# Editing a minibinder against DinB

The target is the damage-inducible protein DinB from the Bacteroidota/Chlorobiota group.

Target sequence: MTSFFKELFEYSHHFNQKLFDVFNSSSSDKVPEKSVKLFNHILNAHQIWNNRVDAQQQAFGVWEIHTISNLKNIDQTNYQQTLQILDKCNLTEIINYTNSKGQIFSNSIRDILFHIINHSTYHRAQIATEFKQHGLEPLVTDYIFYKR

Starting binder: PREVLEKIGEAAGIDLDNEDSAESLLQAYEEDDDLSDLEIADAMEKAGEVLQSSEEYKDDLDSAIKGKKPGSDEYFYGIYKVLKKIIHHHFHQ

A model of the two together, with the target as the first chain:
Amino acid sequence: MTSFFKELFEYSHHFNQKLFDVFNSSSSDKVPEKSVKLFNHILNAHQIWNNRVDAQQQAFGVWEIHTISNLKNIDQTNYQQTLQILDKCNLTEIINYTNSKGQIFSNSIRDILFHIINHSTYHRAQIATEFKQHGLEPLVTDYIFYKR
Amino acid sequence: PREVLEKIGEAAGIDLDNEDSAESLLQAYEEDDDLSDLEIADAMEKAGEVLQSSEEYKDDLDSAIKGKKPGSDEYFYGIYKVLKKIIHHHFHQ
Repeated sequence: MTSFFKELFEYSHHFNQKLFDVFNSSSSDKVPEKSVKLFNHILNAHQIWNNRVDAQQQAFGVWEIHTISNLKNIDQTNYQQTLQILDKCNLTEIINYTNSKGQIFSNSIRDILFHIINHSTYHRAQIATEFKQHGLEPLVTDYIFYKR
Repeated sequence: PREVLEKIGEAAGIDLDNEDSAESLLQAYEEDDDLSDLEIADAMEKAGEVLQSSEEYKDDLDSAIKGKKPGSDEYFYGIYKVLKKIIHHHFHQ
């Protein structure tokens, strides 16, 4: 289970770094505004979920916009923190957490880790759609193509 | 209240002078536990912008978002609370 999650987070880290390269190499006028919001959201949510499992940073806002030059390092920090969770945590352990509306939830670390992967894939598909709608070539991020 | 709802609706692409549409937005926000939907977050952001430039509602908004980081859940919840009050006063008196 841990080794499969390491493969999934390697995949996620790889494409987050490629998205950073696309955003950083283009003029800001060229990248759709909604795509910038979605990429920041992917990274914010990853950081928020890592902190719910093992609090090591001040949590980001869920839709906070970071300076583009910081996004690479945010992804790298998120990735390293997830690797630490995978090395030191029992994935069947239940995490209790409270959302901003005061609601209390409980989930296993395993389900939280899968949610990070699944959530990022969901929003990456929205980014691809935004690129296409703006006449831009979307980044192909299918997992099976990555594993070839 | 009608004028501010019309301005928010124009910015967000939602007819907020229609009670069913306005209540649907409020319910969609309430059901989005983690504020994961871009269109809901965008609608709240645009509501905040319009409310910030409204003489009538600026003080209510400022009070609701005071000390809250822009882009945070708490910031958007502050905007939501003000918007909900406006919608309910407009349609439910």

All structures and outcomes here come from computation, not experiment.

## L35→I and E45→Q

Binder loop residue L35 rests against the target's V62 and W63, while E45 forms a salt bridge with target K37. With isoleucine and glutamine in their places, the variant ranks worse than its parent, the starting design. I35 keeps a backbone hydrogen bond to W63 but loses the packing, and Q45 finds no steady partner. Either loss could be responsible.

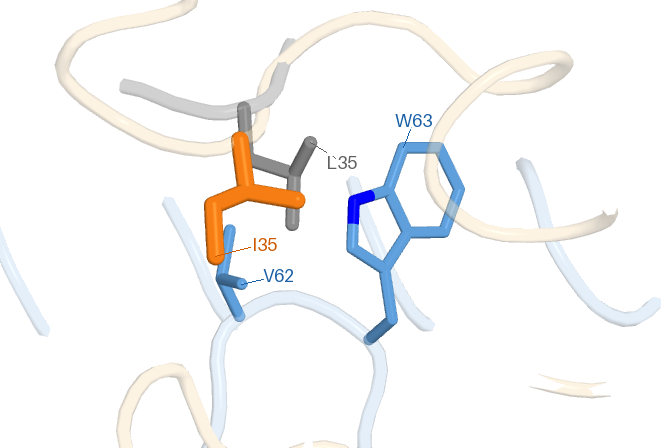
L35→I beside target V62 and W63, with the old side chain gray, the new one orange and target residues blue. The close-ups each come from a single predicted structure, whose polar contacts are dashed; the text goes by what most predictions agree on, which may be fewer bonds.

## K69→D and G71→Y

In another binder loop, K69 pairs with target E64, and G71 makes backbone-to-backbone hydrogen bonds with target V62 and W63. The edits are predicted to impair binding. No reliable pose emerges; aspartate may repel E64, or tyrosine may fit poorly.

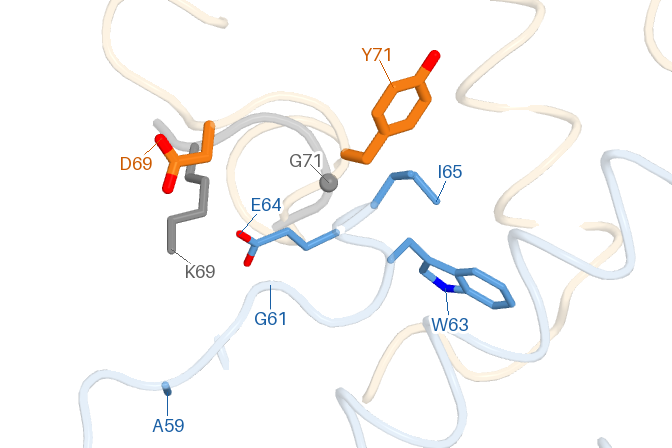
K69→D and G71→Y near target A59, G61, W63, E64 and I65.

## E45→Q and K69→S

These edits neutralize the binder's salt-bridge partners for target K37 and E64. The variant ranks far worse. It cannot be placed with confidence, which suggests that one or both charge pairs help position the binder.

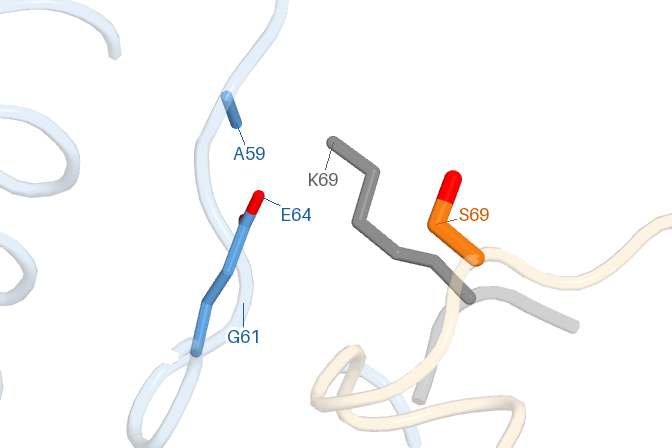
K69→S with target A59, G61 and E64.

## D33→P and F76→L

Binder D33 makes a backbone hydrogen bond to target N99, and F76 lies against target W63. The modelled interface deteriorates. Both contacts survive, but binder L35 and G71 lose their hold on target V62. A smaller side chain at 76 or a stiffer loop at 33 may disturb that fit.

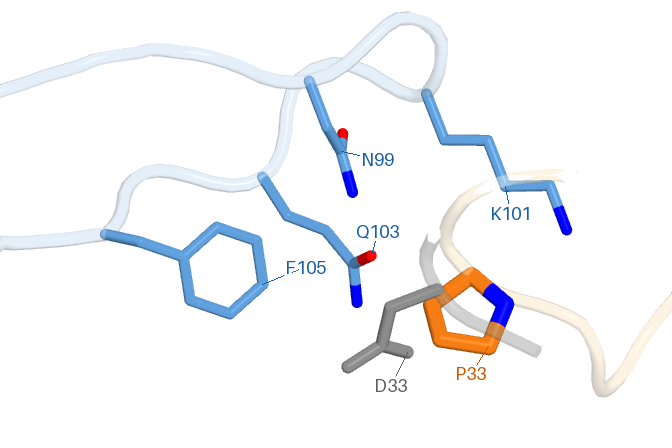
D33→P beside target N99, K101, Q103 and F105.

## L38→D and K69→Y

The binder's helical L38 nestles among the target's K34, K37, L38 and W63, while K69 pairs with target E64. Replacing both is expected to reduce affinity sharply. The pose becomes uncertain, plausibly because short, charged aspartate suits a nonpolar contact poorly and tyrosine cannot form the salt bridge.

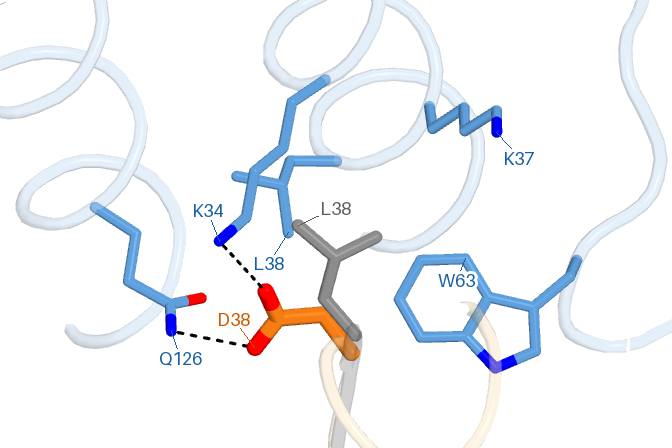
Binder L38→D among target K34, K37, L38, W63 and Q126.

## D33→E and D73→S

Binder D33 has its backbone bond to target N99; D73 touches target V62 and hydrogen-bonds to S100. The ranking is essentially unchanged, and the parent stays. E33 keeps the bond and reaches target F105, but S73 only grazes its partners, and binder E30 loses a backbone bond to target K101. Gains and losses may cancel.

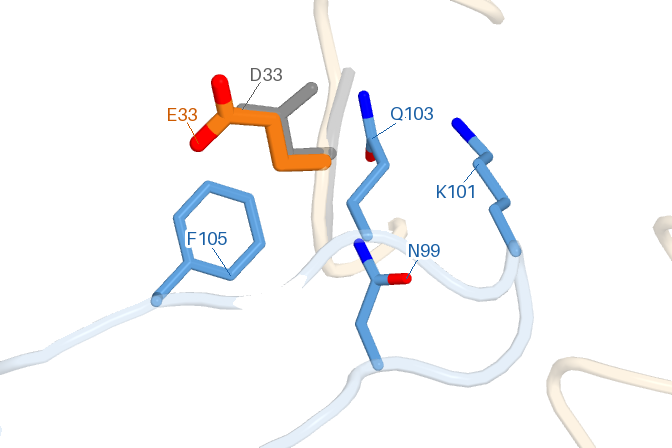
D33→E near target N99, K101, Q103 and F105.

## L38→P and G71→D

Binder L38 and G71 both meet target W63, through packing and backbone bonding respectively. This pair of edits is expected to hurt. P38 loses contact with target K37, and D71 bonds only to target V62. Binder Y77 gains target K101, while D73 loses its bond to target S100. Proline may distort the helix, and aspartate may be unwelcome near target E64.

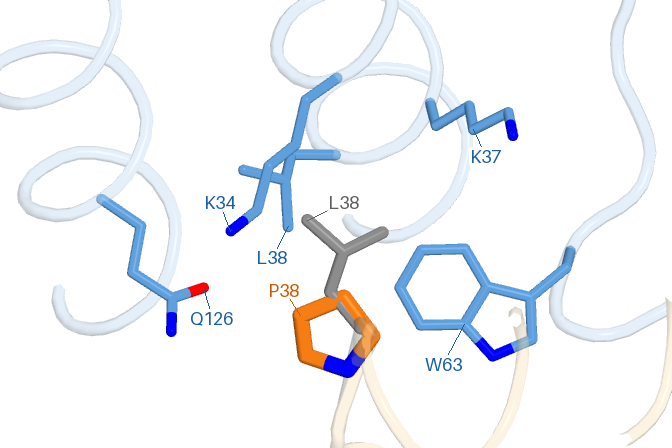
Binder L38→P with target K34, K37, L38, W63 and Q126.

## E30→D and L35→Y

Binder E30 makes a backbone bond to target K101, and L35 sits against target V62 and W63. The variant ranks worse. With no dependable pose the cause is unclear, though tyrosine may be too bulky for the leucine's space.

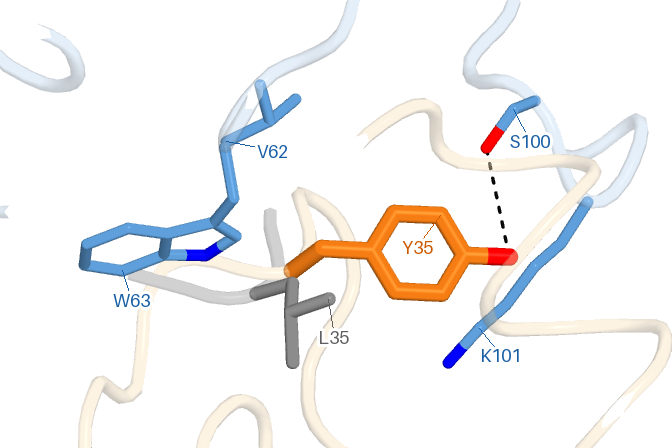
L35→Y near target V62, W63, S100 and K101.

## E30→M and D73→E

Binder E30 bonds through the backbone to target K101, while D73 contacts target V62 and S100. The modelled interface improves, and this variant becomes the parent. M30 and binder Y77 now lie against K101, and E73 preserves the aspartate's contacts, including the hydrogen bond to S100. Packing around the lysine's hydrocarbon stem may explain the gain, although neither edit is tested alone.

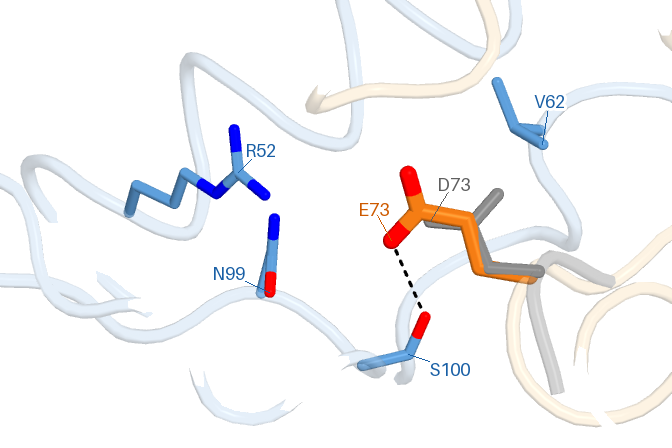
D73→E with target R52, V62, N99 and S100.

## S36→I and L38→E

In the parent, S36 hydrogen-bonds to target H41, H119 and H123, and binder L38 fills its site beside target W63. The edits are predicted to weaken binding. I36 trades the histidines for a backbone bond to W63, and E38 replaces binder E39 as the partner of target K34. Binder L35 leaves W63 for target A45, I48 and W49. The new contacts apparently fail to repay those lost.

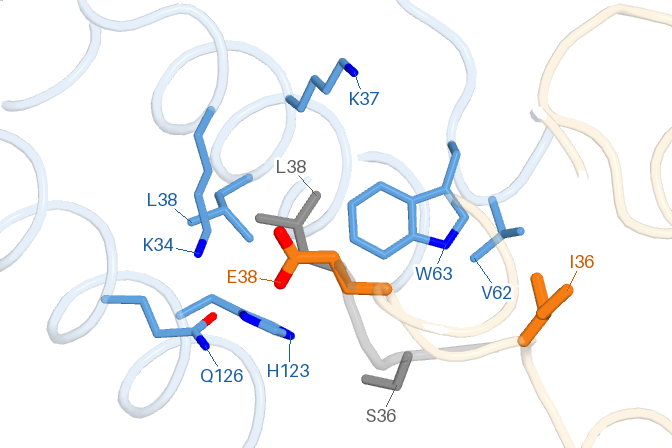
Binder S36→I and L38→E among target K34, K37, L38, W63 and H123.

## K69→R and F76→E

Binder K69 leans on target E64 and pairs with its charge, while F76 meets target W63. The variant ranks far below the parent and has no trustworthy pose. Since arginine keeps the positive charge, suspicion falls on the acid placed beside the tryptophan, but the two effects cannot be separated.

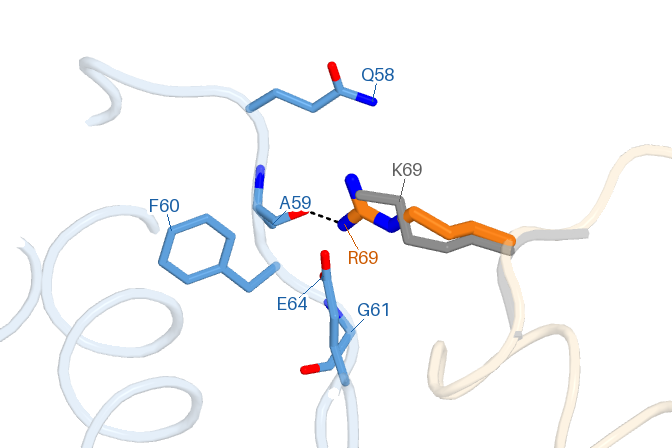
K69→R near target Q58, A59, F60, G61 and E64.

## D37→N and G71→K

Binder D37 only brushes target W63, and G71 bonds to the backbone of target V62 and W63. The edits are expected to enhance affinity, and both are carried forward.

N37 remains peripheral, whereas K71 keeps the backbone bonds and adds packing against target W63 and E64. Binder K69 gains target F60 and G61, and E73 pairs with target R52, although binder L35, S36 and E39 give up some contact. Unlike tyrosine or aspartate, lysine offers a flexible stem and a positive charge near E64, which may suit this loop.

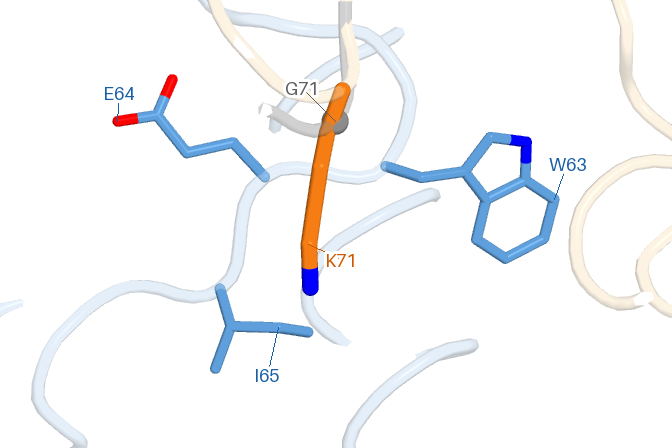
G71→K beside target W63, E64 and I65.

## D33→P and Y75→W

Binder D33 now only skims target N99, K101, Q103 and F105, and Y75 has no steady target contact. The variant ranks better and becomes the parent.

P33 makes a backbone bond to N99 and rests on F105, while binder M30 and E73 gain backbone bonds to target Q103 and S100. Proline may hold the loop in a favorable shape. If so, its earlier setback could reflect F76→L or the different parent. W75 stays out of steady contact, so any contribution from it is unexplained.

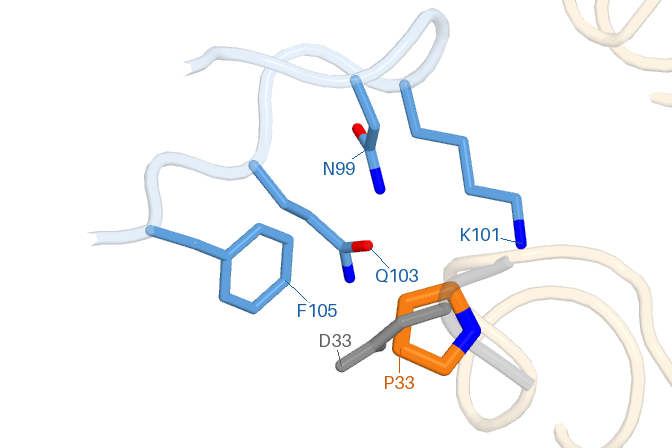
D33→P with target N99, K101, Q103 and F105.

## E39→Y and K71→S

Binder E39 forms a salt bridge with target K34, and K71 runs along target V62, W63 and E64. Predicted binding is severely impaired. No convincing pose remains, perhaps because a charge pair and the lysine's packing disappear together.

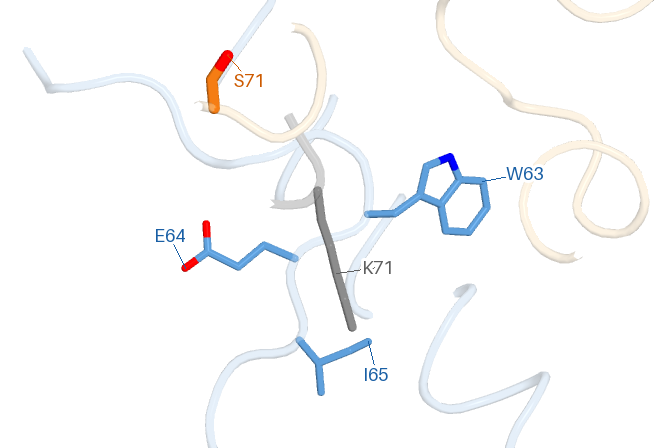
K71→S near target W63, E64 and I65, with the variant laid onto the parent's pose.

## L38→V and Y77→D

Binder L38 touches the target's K34, K37, L38 and W63, and Y77 touches target K101. The variant ranks about level with the parent, which is retained. V38 keeps all but K37, and D77 hydrogen-bonds to target S100, while binder M30 and E73 lose backbone bonds. A smaller hydrophobic residue at 38 seems tolerable, unless the new bond masks its cost.

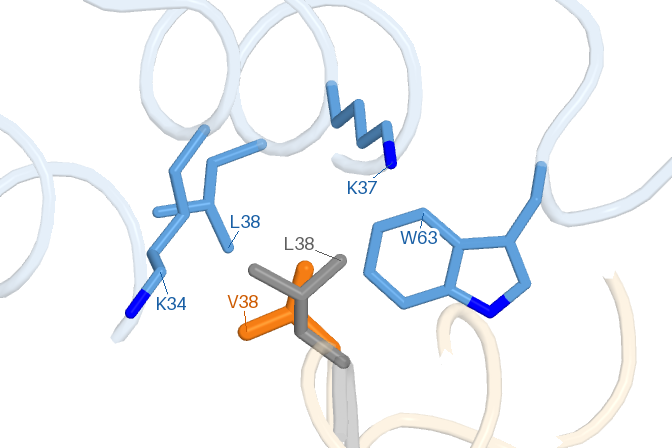
Binder L38→V among target K34, K37, L38 and W63.

## A41→L and D42→L

On one binder helix, A41 abuts target W63 and D42 pairs with target K37. The modelled interface deteriorates markedly. L41 still meets W63, but L42 makes only glancing contact, and binder L38 loses K37. Binder E45 takes up the salt bridge, apparently without compensating. Crowding at 41 and the missing charge at 42 are both plausible causes.

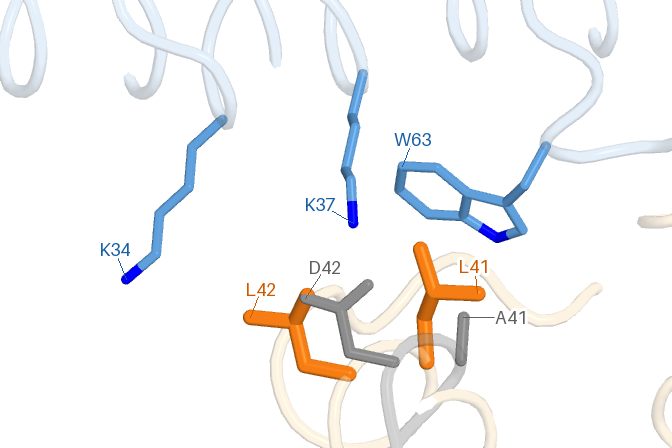
A41→L and D42→L beside target K34, K37 and W63.

## M30→E and K69→P

Binder M30 contacts target K101 and Q103; K69 lies over target F60 and G61 and pairs with E64. These edits are expected to hurt badly. E30 hardly reaches K101, P69 has no steady partner, and binder D32 and P33 lose their backbone bonds to the target. Two separate anchors seem to loosen at once.

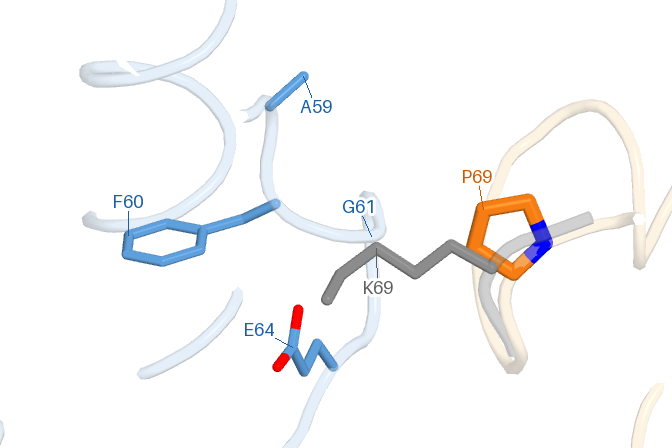
K69→P near target A59, F60, G61 and E64.

## L35→F and E74→D

Binder L35 holds target W63 by packing and a backbone bond, and E74 touches target S100. A large drop in affinity is predicted. The binder shifts, F35 meets target K101 instead, and D74 loses steady contact. Binder M30 and P33 also lose their backbone bonds. As with tyrosine, a ring at 35 may not fit, though shortening residue 74 could contribute.

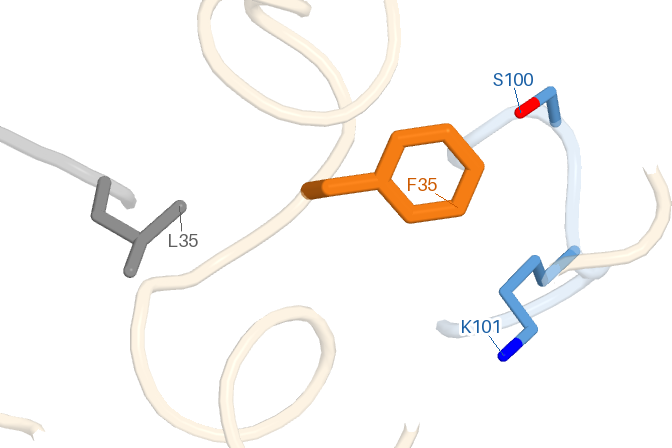
L35→F near target S100 and K101, with the parent laid onto the variant's pose.

## The final design and what DinB wants

The best design carries E30→M, D33→P, D37→N, G71→K, D73→E and Y75→W. It ranks far better than the start, and its interface is predicted with confidence.

Final sequence: PREVLEKIGEAAGIDLDNEDSAESLLQAYMEDPDLSNLEIADAMEKAGEVLQSSEEYKDDLDSAIKGKKPKSEEWFYGIYKVLKKIIHHHFHQ

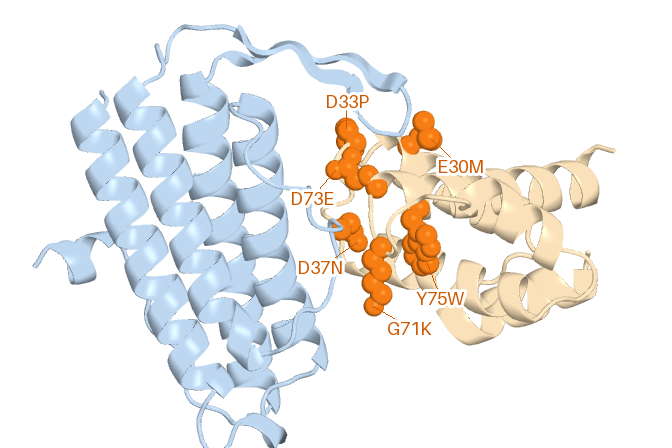
The whole final complex, with the target pale blue, the binder pale orange and side chains that differ from the start as orange spheres.

The predictions favor a binder that surrounds target W63 with closely fitting nonpolar groups: leucine at 35, leucine or perhaps valine at 38, alanine at 41 and phenylalanine at 76. Around this core they favor complementary charges, with binder E39 and D42 facing target K34 and K37, binder D34 and E73 facing target R52, and binder K69 facing target E64. Lysine at 71 adds packing while preserving the backbone pairing.

Along target N99 to F105, the favored design combines backbone hydrogen bonds with packing: binder Y29, M30 and Y77 against target K101, and binder P33 against target F105.

Because the edits come in pairs, preferences at single positions remain inferences. Within that limit, the predictions argue against aromatic or β-branched residues at 35, acids or proline at 38, leucines at 41 and 42 together, tyrosine, aspartate or serine at 71, and replacing binder K69 or F76.